# A nanobody against UPF0145 protein C1880_03110

The starting design was a 122-residue nanobody seated against a helix and the N-terminal strand of the bacterial UPF0145 protein C1880_03110.

Target sequence: MIVTSADVVPGQNVQVLGLVRGNIVTSRHIGRDMMAGMKELVGGEIKSYTEMTDQARTVAEDRMIAEAERLGADAVVAMRFSSGSINPGTIEMLAYGTAVKFV

Starting nanobody: QVQLQESGGGLVQAGGSLRLSCAVSGSSFEIRYMDWYRQAPGKQRELVASLLPFGIATYADSVKGRFTITRDNAKNTVYLQMNSLKPEDTAVYYCHALLRDADNRGIYEVYWGQGTQVTVSS

A model of the two together, with the target as the first chain:
Amino acid sequence: MIVTSADVVPGQNVQVLGLVRGNIVTSRHIGRDMMAGMKELVGGEIKSYTEMTDQARTVAEDRMIAEAERLGADAVVAMRFSSGSINPGTIEMLAYGTAVKFV
Amino acid sequence: QVQLQESGGGLVQAGGSLRLSCAVSGSSFEIRYMDWYRQAPGKQRELVASLLPFGIATYADSVKGRFTITRDNAKNTVYLQMNSLKPEDTAVYYCHALLRDADNRGIYEVYWGQGTQVTVSS
């Protein structure tokens, strides 16, 4: 399966199978991270937040790919990540795209 | 060539335990998620347990609290510990994995094992 942010797969004709998505909701513990995590701060980066959001992207992407696989997809095109606050200290990471079959 | 090899199936009495193993062999991949499915005679294949990266596990309601999915990254092996087995757990159990191509981060492949028979006698 090809996963790309491009709208097309060059050299392939496609049948749209549907929209696919995966998400994860994570909690930010800013106070606890600051108390334990000043060792994690490098050049204005909070490494613990960088690591948590990278893990969230990985899980969200895998959940999206699992949905695409259930549809029999050959690719996910126009793939995007989106994140947003649910409430203070809680964020969602979303992966979404269009599942397609090569024809 | 990537291969999934299942082991640990067999005959067990109700209330007993089994541990299934699924070893991923081959080169040039990163394991993304690994799952166990089962198929009883005359039924559709159903998801039993799923293990996402970073230890995120989910279970079918019918096995929750009795089955545990784990992974040994050093061995590229996923395990299904099945406790308090019931006759209704009798099925062929299949390993299923998503692998990412190590050389191309946009390429993913899905693999299925051959299946291992689990039979729970009353």

CDR1 and CDR2 lay along the target helix from Gln55 to Ala66. CDR3 reached helix residues as far as Glu69 and paired its backbone with the target strand, Met1 to Val3. Numbering is sequential along each chain rather than by an antibody scheme.

All structures, and all gains, losses or ties in binding, were computed rather than measured. In each round a script mutated the incumbent, the best nanobody so far.

## Round 1

Tyr33Arg, Phe54Tyr and Leu98Ile altered all three loops. Tyr33 had rested on target Asp62 and Ala66, Phe54 on Gln55, Thr58 and Val59, and Leu98 on Ile65. Predicted affinity fell sharply. Ile98 added target Ala66, but Arg33 lost Asp62 and Tyr54 lost Val59, suggesting a looser fit along the helix.

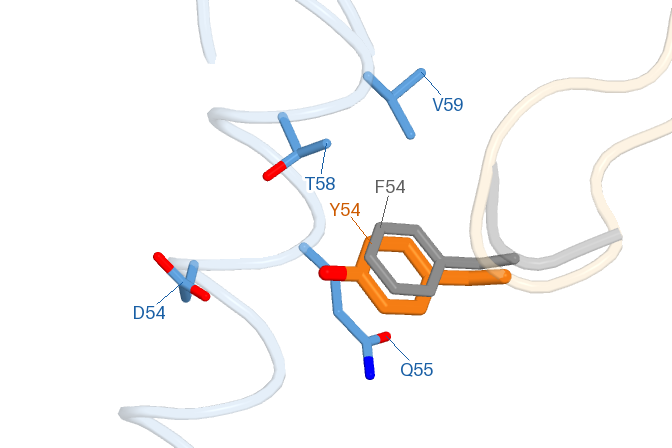
Phe54Tyr beside target Gln55, Thr58 and Val59, with the old side chain gray, the new one orange and target residues blue. Dashes in these pictures mark polar contacts in a single prediction; the text counts only contacts that most of the models share.

## Round 2

Arg32Lys, Tyr33Asp and Ile56Phe came together. Arg32 had formed salt bridges with target Glu61 and Asp62, Tyr33 had touched Asp62 and Ala66, and Ile56 had met Val59. The computed verdict was severe impairment, and no reliable binding arrangement emerged. Lysine may bridge two carboxylates less well than arginine, while Asp33 could have repelled target Asp62.

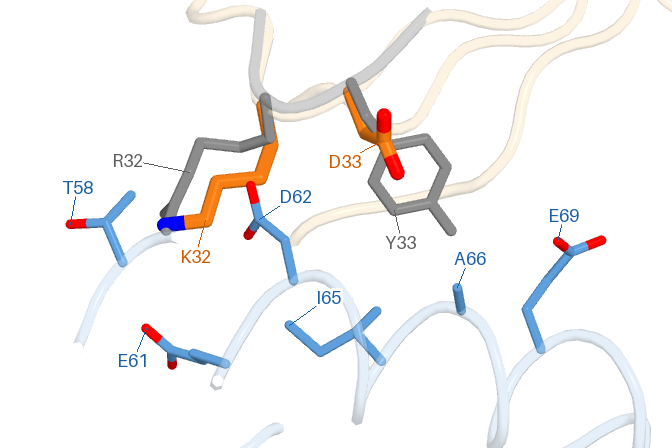
Tyr33Asp and Arg32Lys, overlaid on the earlier pose, near target Glu61, Asp62 and Ala66.

## Round 3

Pro53Ser accompanied Tyr108Phe. Pro53 had leaned on target Thr58 and Asp62. Tyr108 had covered target Val3 and Ile65, hydrogen-bonded to Glu61 and paired backbones with Met1. The incumbent was by far the better predicted binder. The variant's position was uncertain, leaving no contacts to explain why.

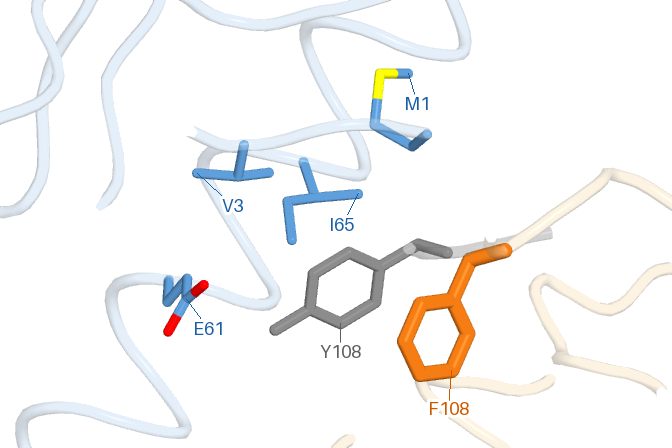
Tyr108Phe with target Met1, Val3, Glu61 and Ile65.

## Round 4

Phe54Tyr and Tyr108Trp enlarged two aromatic residues, one against target Gln55, Thr58 and Val59, the other between the target's strand and helix. Binding was expected to drop far below the incumbent's. The variant could not be placed reliably; either larger side chain might have crowded its site.

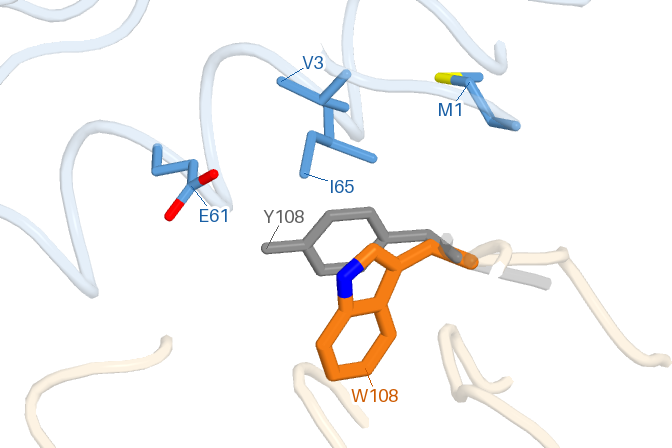
Tyr108Trp, overlaid on the earlier pose, near target Val3, Glu61 and Ile65.

## Round 5

Gly106Asp was paired with Tyr108Phe. The old residues had made backbone hydrogen bonds with target Val3 and Met1, respectively. The pair was predicted to leave binding about unchanged, and the incumbent stayed. Both backbone bonds survived, and Phe108 still covered target Val3 and Ile65. The hydrogen bond to target Glu61 vanished with the hydroxyl, apparently at little cost.

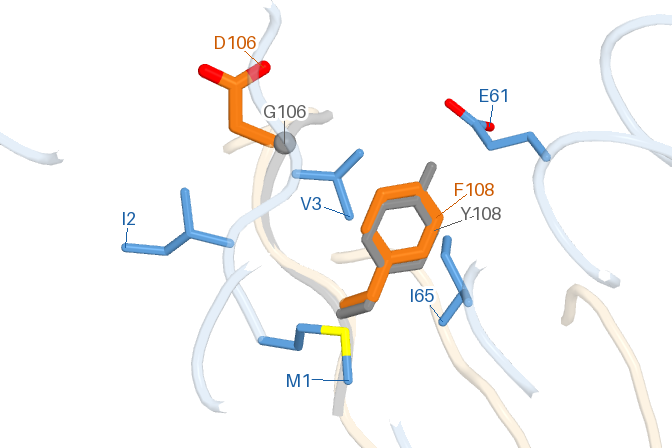
Tyr108Phe and Gly106Asp beside target Met1, Ile2, Val3 and Ile65.

## Round 6

Arg32Tyr, Pro53Arg and Gly106Lys replaced the salt-bridging arginine, the proline against target Thr58 and Asp62, and the glycine paired with Val3. Modelled affinity decreased greatly, with no dependable pose. Tyrosine could not supply the positive charge facing target Glu61 and Asp62, one plausible cause among the three.

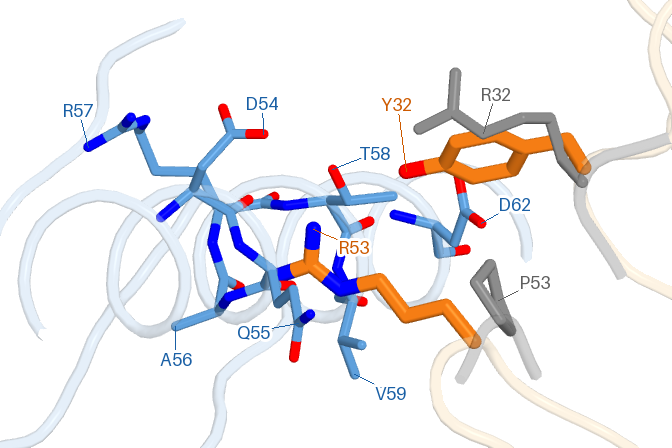
Arg32Tyr and Pro53Arg, overlaid on the earlier pose, near target Thr58, Val59 and Asp62.

## Round 7

Arg32Lys returned with Leu52Phe and Tyr108Lys. Arg32 had engaged the target's acidic pair, Leu52 its Arg63, and Tyr108 its Val3 and Ile65. The prediction was a major impairment, and the nanobody's placement was unresolved. Charged Lys108 was probably a poor cover for that hydrophobic patch, although its effect was not isolated.

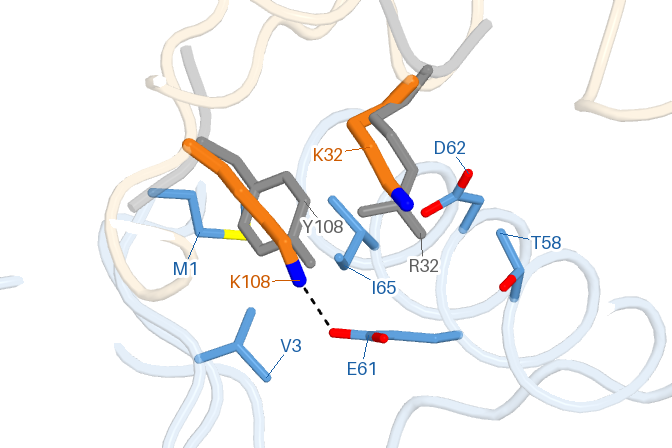
Tyr108Lys and Arg32Lys with target Val3, Glu61, Asp62 and Ile65.

## Round 8

Tyr33Phe, Phe54Leu and Val110Ala trimmed side chains that had touched target Asp62 and Ala66, Gln55 through Val59, and Glu69, respectively. Of the two designs, the incumbent was expected to bind much better. No trustworthy complex emerged, perhaps because three trims left too little contact surface.

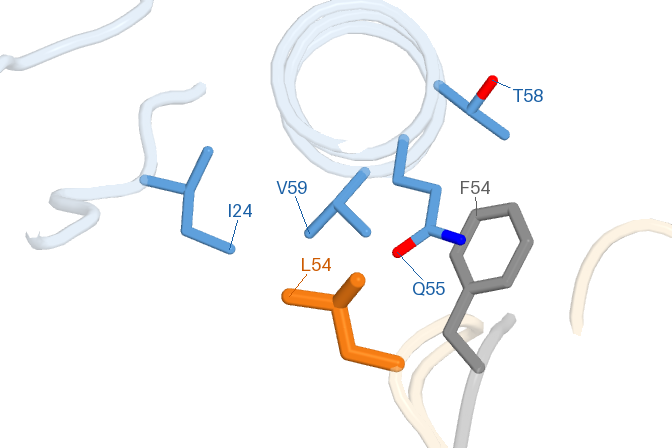
Phe54Leu, overlaid on the earlier pose, near target Gln55, Thr58 and Val59.

## Round 9

Pro53Tyr and Phe54Met changed CDR2 neighbors that together had covered target Gln55, Thr58, Val59 and Asp62. Expected binding decreased relative to the incumbent. Tyr53 took over all three of the phenylalanine's partners but left target Asp62, while Met54 kept Gln55 and Val59. Moving the aromatic ring one position seemingly did not reproduce the fit.

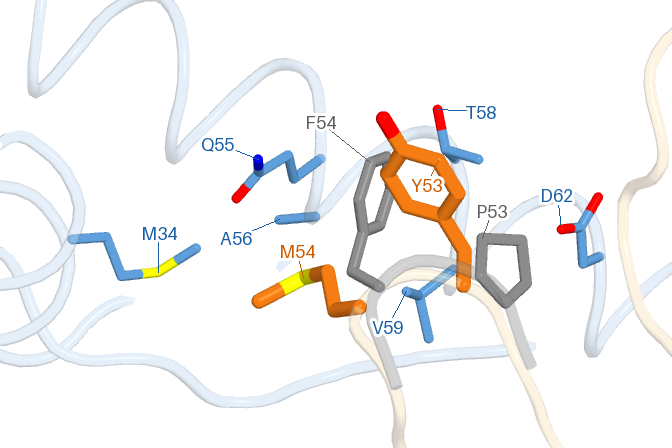
Pro53Tyr and Phe54Met beside target Gln55, Thr58, Val59 and Asp62.

## Round 10

Leu52Glu, Gly106Asp and Ile107Arg introduced three charges. Leu52 had lain against target Arg63, Gly106 had bonded to the Val3 backbone, and Ile107 had touched Ile2. They were predicted to make a better binder, which became the incumbent.

Glu52 formed a salt bridge with target Arg63. Asp106 and Arg107 preserved the strand contacts, while Pro53 slipped off target Asp62. Giving the arginine a complementary charge was the likeliest benefit, though it was never tested alone.

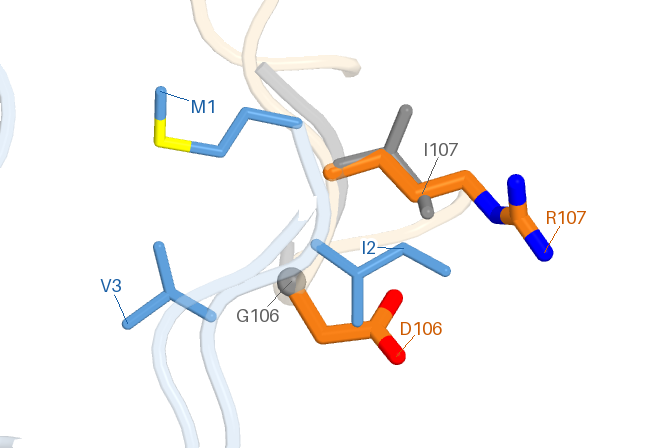
Gly106Asp and Ile107Arg along target Met1, Ile2 and Val3.

## Round 11

Phe54Ile, Arg107Lys and Tyr108Arg altered residues that had contacted the target's helix near Thr58, its Ile2, and its Val3 and Ile65, respectively. Computed affinity fell steeply, and no convincing pose remained. Removing both aromatic rings, and again placing a charge over the hydrophobic patch, may have been responsible.

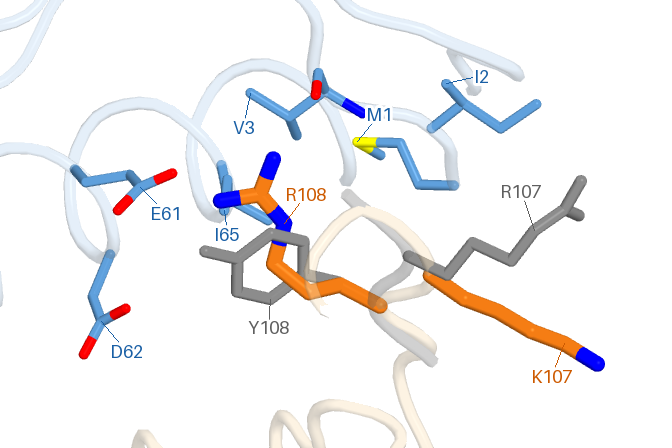
Tyr108Arg and Arg107Lys, overlaid on the earlier pose, near target Ile2, Val3 and Ile65.

## Round 12

Glu52Val, Phe54Asn and Arg107Phe replaced the partners of target Arg63, the surface around Thr58, and Ile2. The modelled verdict was heavy impairment, with the binding geometry in doubt. Valine could not keep the salt bridge, and small, polar asparagine probably covered the helix poorly.

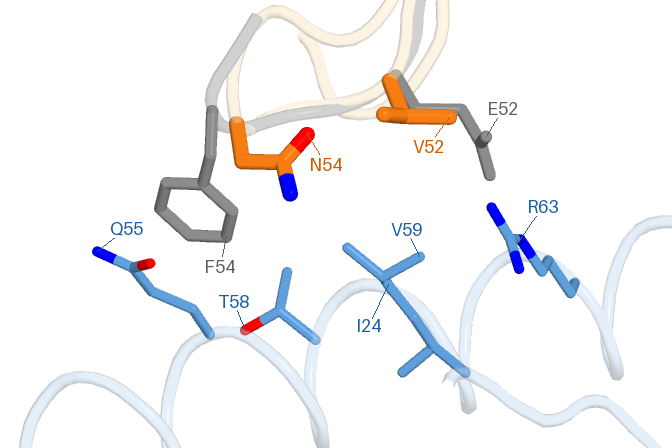
Phe54Asn and Glu52Val, overlaid on the earlier pose, near target Thr58, Val59 and Arg63.

## Round 13

Met34Arg joined Tyr108Phe. Met34 had made no consistent target contact, whereas Tyr108 had touched both strand and helix. The variant was the better predicted binder and became the incumbent.

Arg34 also lacked a steady partner, and Phe108 kept everything except the hydrogen bond to target Glu61. The contacts did not explain the gain, and round 5 cautioned against crediting phenylalanine alone.

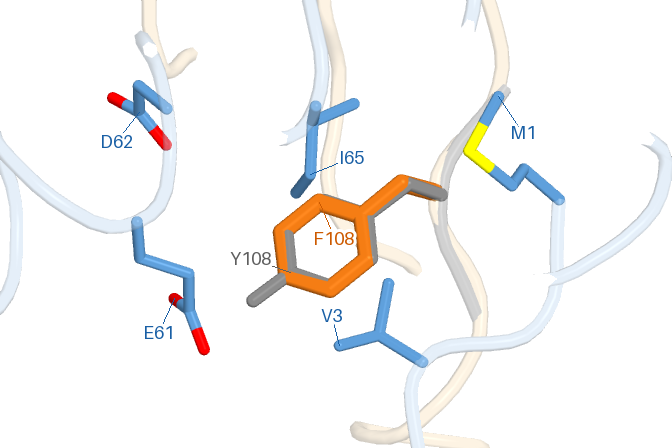
Tyr108Phe among target Met1, Val3, Glu61 and Ile65.

## Round 14

Ala57Pro was combined with Val110Tyr. Ala57, in CDR2, had no regular target partner; Val110 had touched target Glu69. Binding was expected to fall below the incumbent's. Tyr110 added target Ile65 and Asp106 reached Ile2, but Tyr33 lost Asp62 and Ala66, and Ile56 lost Val59. Proline's restricted backbone may have displaced CDR2 and its neighbors.

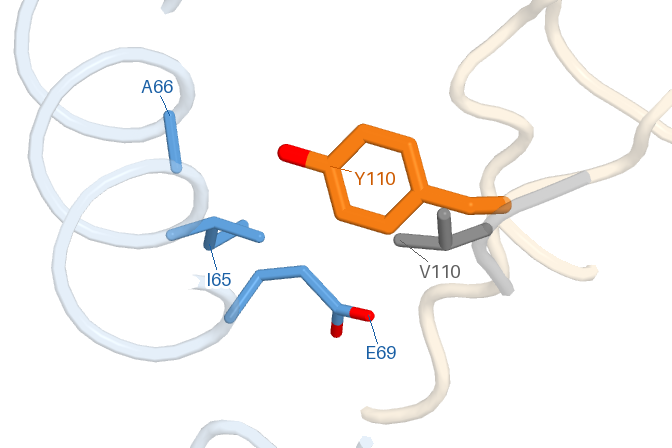
Val110Tyr beside target Ile65, Ala66 and Glu69.

## Round 15

Tyr33Val, Pro53Ser and Val110Tyr were introduced together. Tyr33 had met target Asp62 and Ala66, Pro53 Thr58, and Val110 Glu69. The combination was predicted to yield a stronger binder and was carried forward.

Val33 retained only target Asp62, and Ser53 merely grazed the helix. Tyr110 spanned target Ile65 and Glu69. Binder Glu109 gained a hydrogen bond to the target's Met1 backbone, while His96 lost its bond to Glu69. Broader CDR3 contact may have helped, but Ser53 and Tyr110 had each appeared in poorer variants, so context evidently mattered.

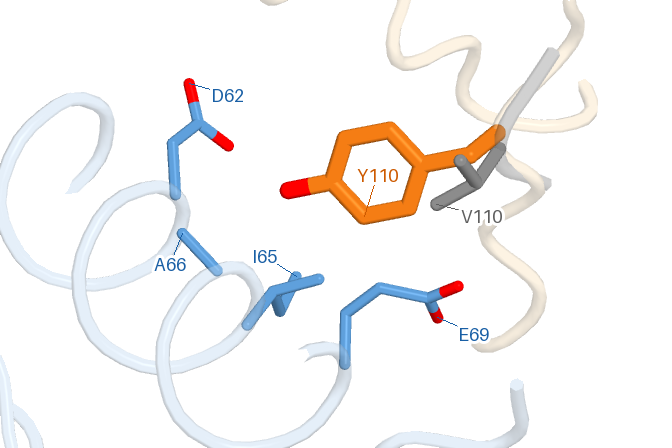
Val110Tyr with target Asp62, Ile65, Ala66 and Glu69.

## Round 16

Arg32His, Glu52Arg and Ser53Gly changed both salt-bridging residues and the lightly engaged serine. Predicted affinity decreased drastically, and no credible arrangement was found. Histidine, mostly neutral, probably served target Glu61 and Asp62 poorly, while Arg52 would have confronted the like charge of target Arg63.

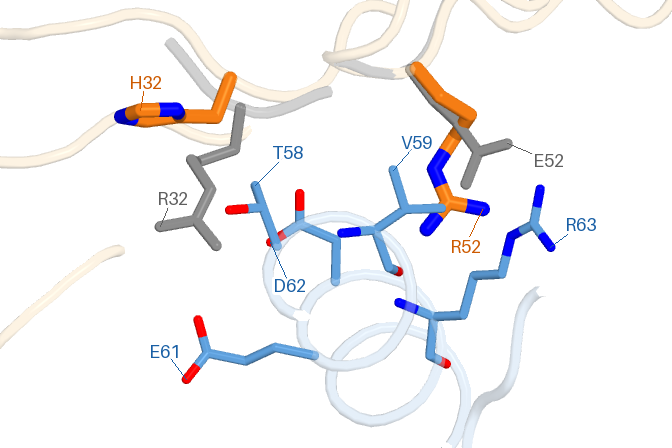
Arg32His and Glu52Arg, overlaid on the earlier pose, near target Glu61, Asp62 and Arg63.

## Round 17

Phe54Leu, Ile56Trp and Tyr110Asn replaced residues lying against target Gln55 and Thr58, Val59, and Ile65 and Glu69, respectively. The computed result was a large impairment. Leu54 traded target Thr58 for Val59, Trp56 found no steady partner, and Asn110 hydrogen-bonded to Glu69 but left Ile65. Binder Glu109 also released target Met1. New contacts, including a hydrogen bond from Ser53 to target Asp62, apparently could not compensate.

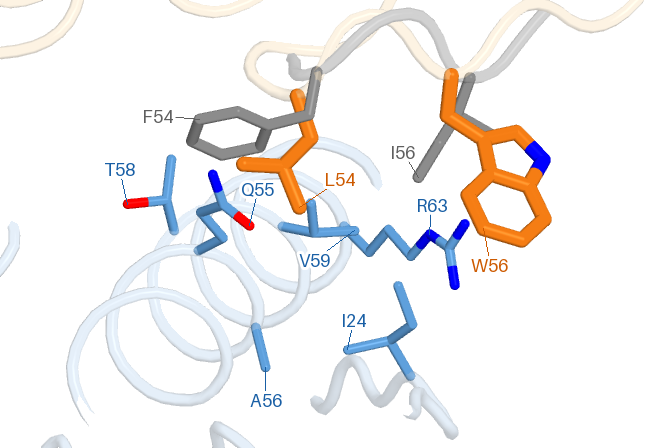
Phe54Leu and Ile56Trp near target Gln55, Thr58 and Val59.

## Round 18

Leu98Val and Phe108Leu shrank two CDR3 residues. Leu98 had touched target Asp62 and Ile65, and Phe108 Met1, Val3 and Ile65. The incumbent was decisively the better predicted binder. Leu108 kept the same partners, but Val98 lost steady contact and Glu109 released target Met1. Thinner hydrophobic cover over target Ile65 probably outweighed new polar links, including a salt bridge from Arg100 to target Glu61.

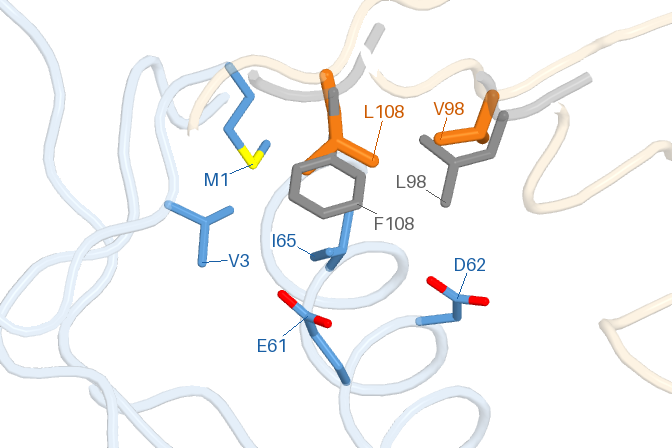
Phe108Leu and Leu98Val near target Val3, Asp62 and Ile65.

## What the predictions favored

The best design came from round 15 and carried Tyr33Val, Met34Arg, Leu52Glu, Pro53Ser, Gly106Asp, Ile107Arg, Tyr108Phe and Val110Tyr. It was predicted to bind far better than the start, with a confidently modelled interface.

Final nanobody: QVQLQESGGGLVQAGGSLRLSCAVSGSSFEIRVRDWYRQAPGKQRELVASLESFGIATYADSVKGRFTITRDNAKNTVYLQMNSLKPEDTAVYYCHALLRDADNRDRFEYYWGQGTQVTVSS

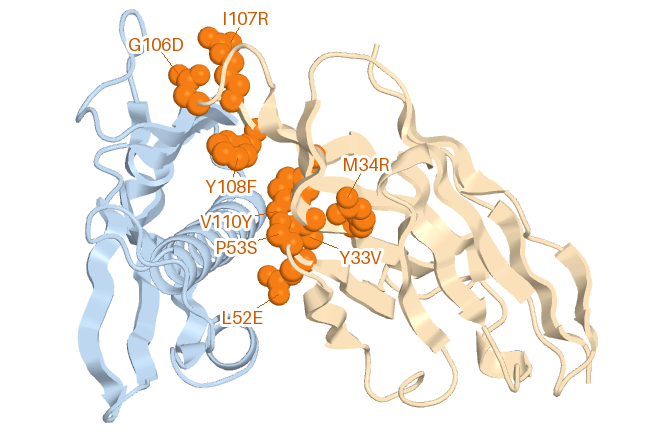
The final complex, with the target pale blue, the nanobody pale orange and side chains differing from the start as orange spheres.

Since mutations always came in groups, individual preferences remained inferences. The predictions favored complementary charges on the helix: binder Arg32 for target Glu61 and Asp62, and binder Glu52 for target Arg63. They favored binder Phe54 against target Gln55 and Thr58, with Ile56 on Val59. In CDR3 they favored backbone pairing with the target strand at positions 106 and 108, and generous cover of target Ile65 by Leu98, Phe108 and, in suitable company, Tyr110. Binder positions 33 and 53 could accept small side chains.

The changes to avoid were those recurring in poorer predicted binders: replacing Arg32 or Phe54, bulky aromatics at 56, and positive charge at 108. Removing the acid at 52, shortening Leu98 and placing proline at 57 also accompanied predicted losses.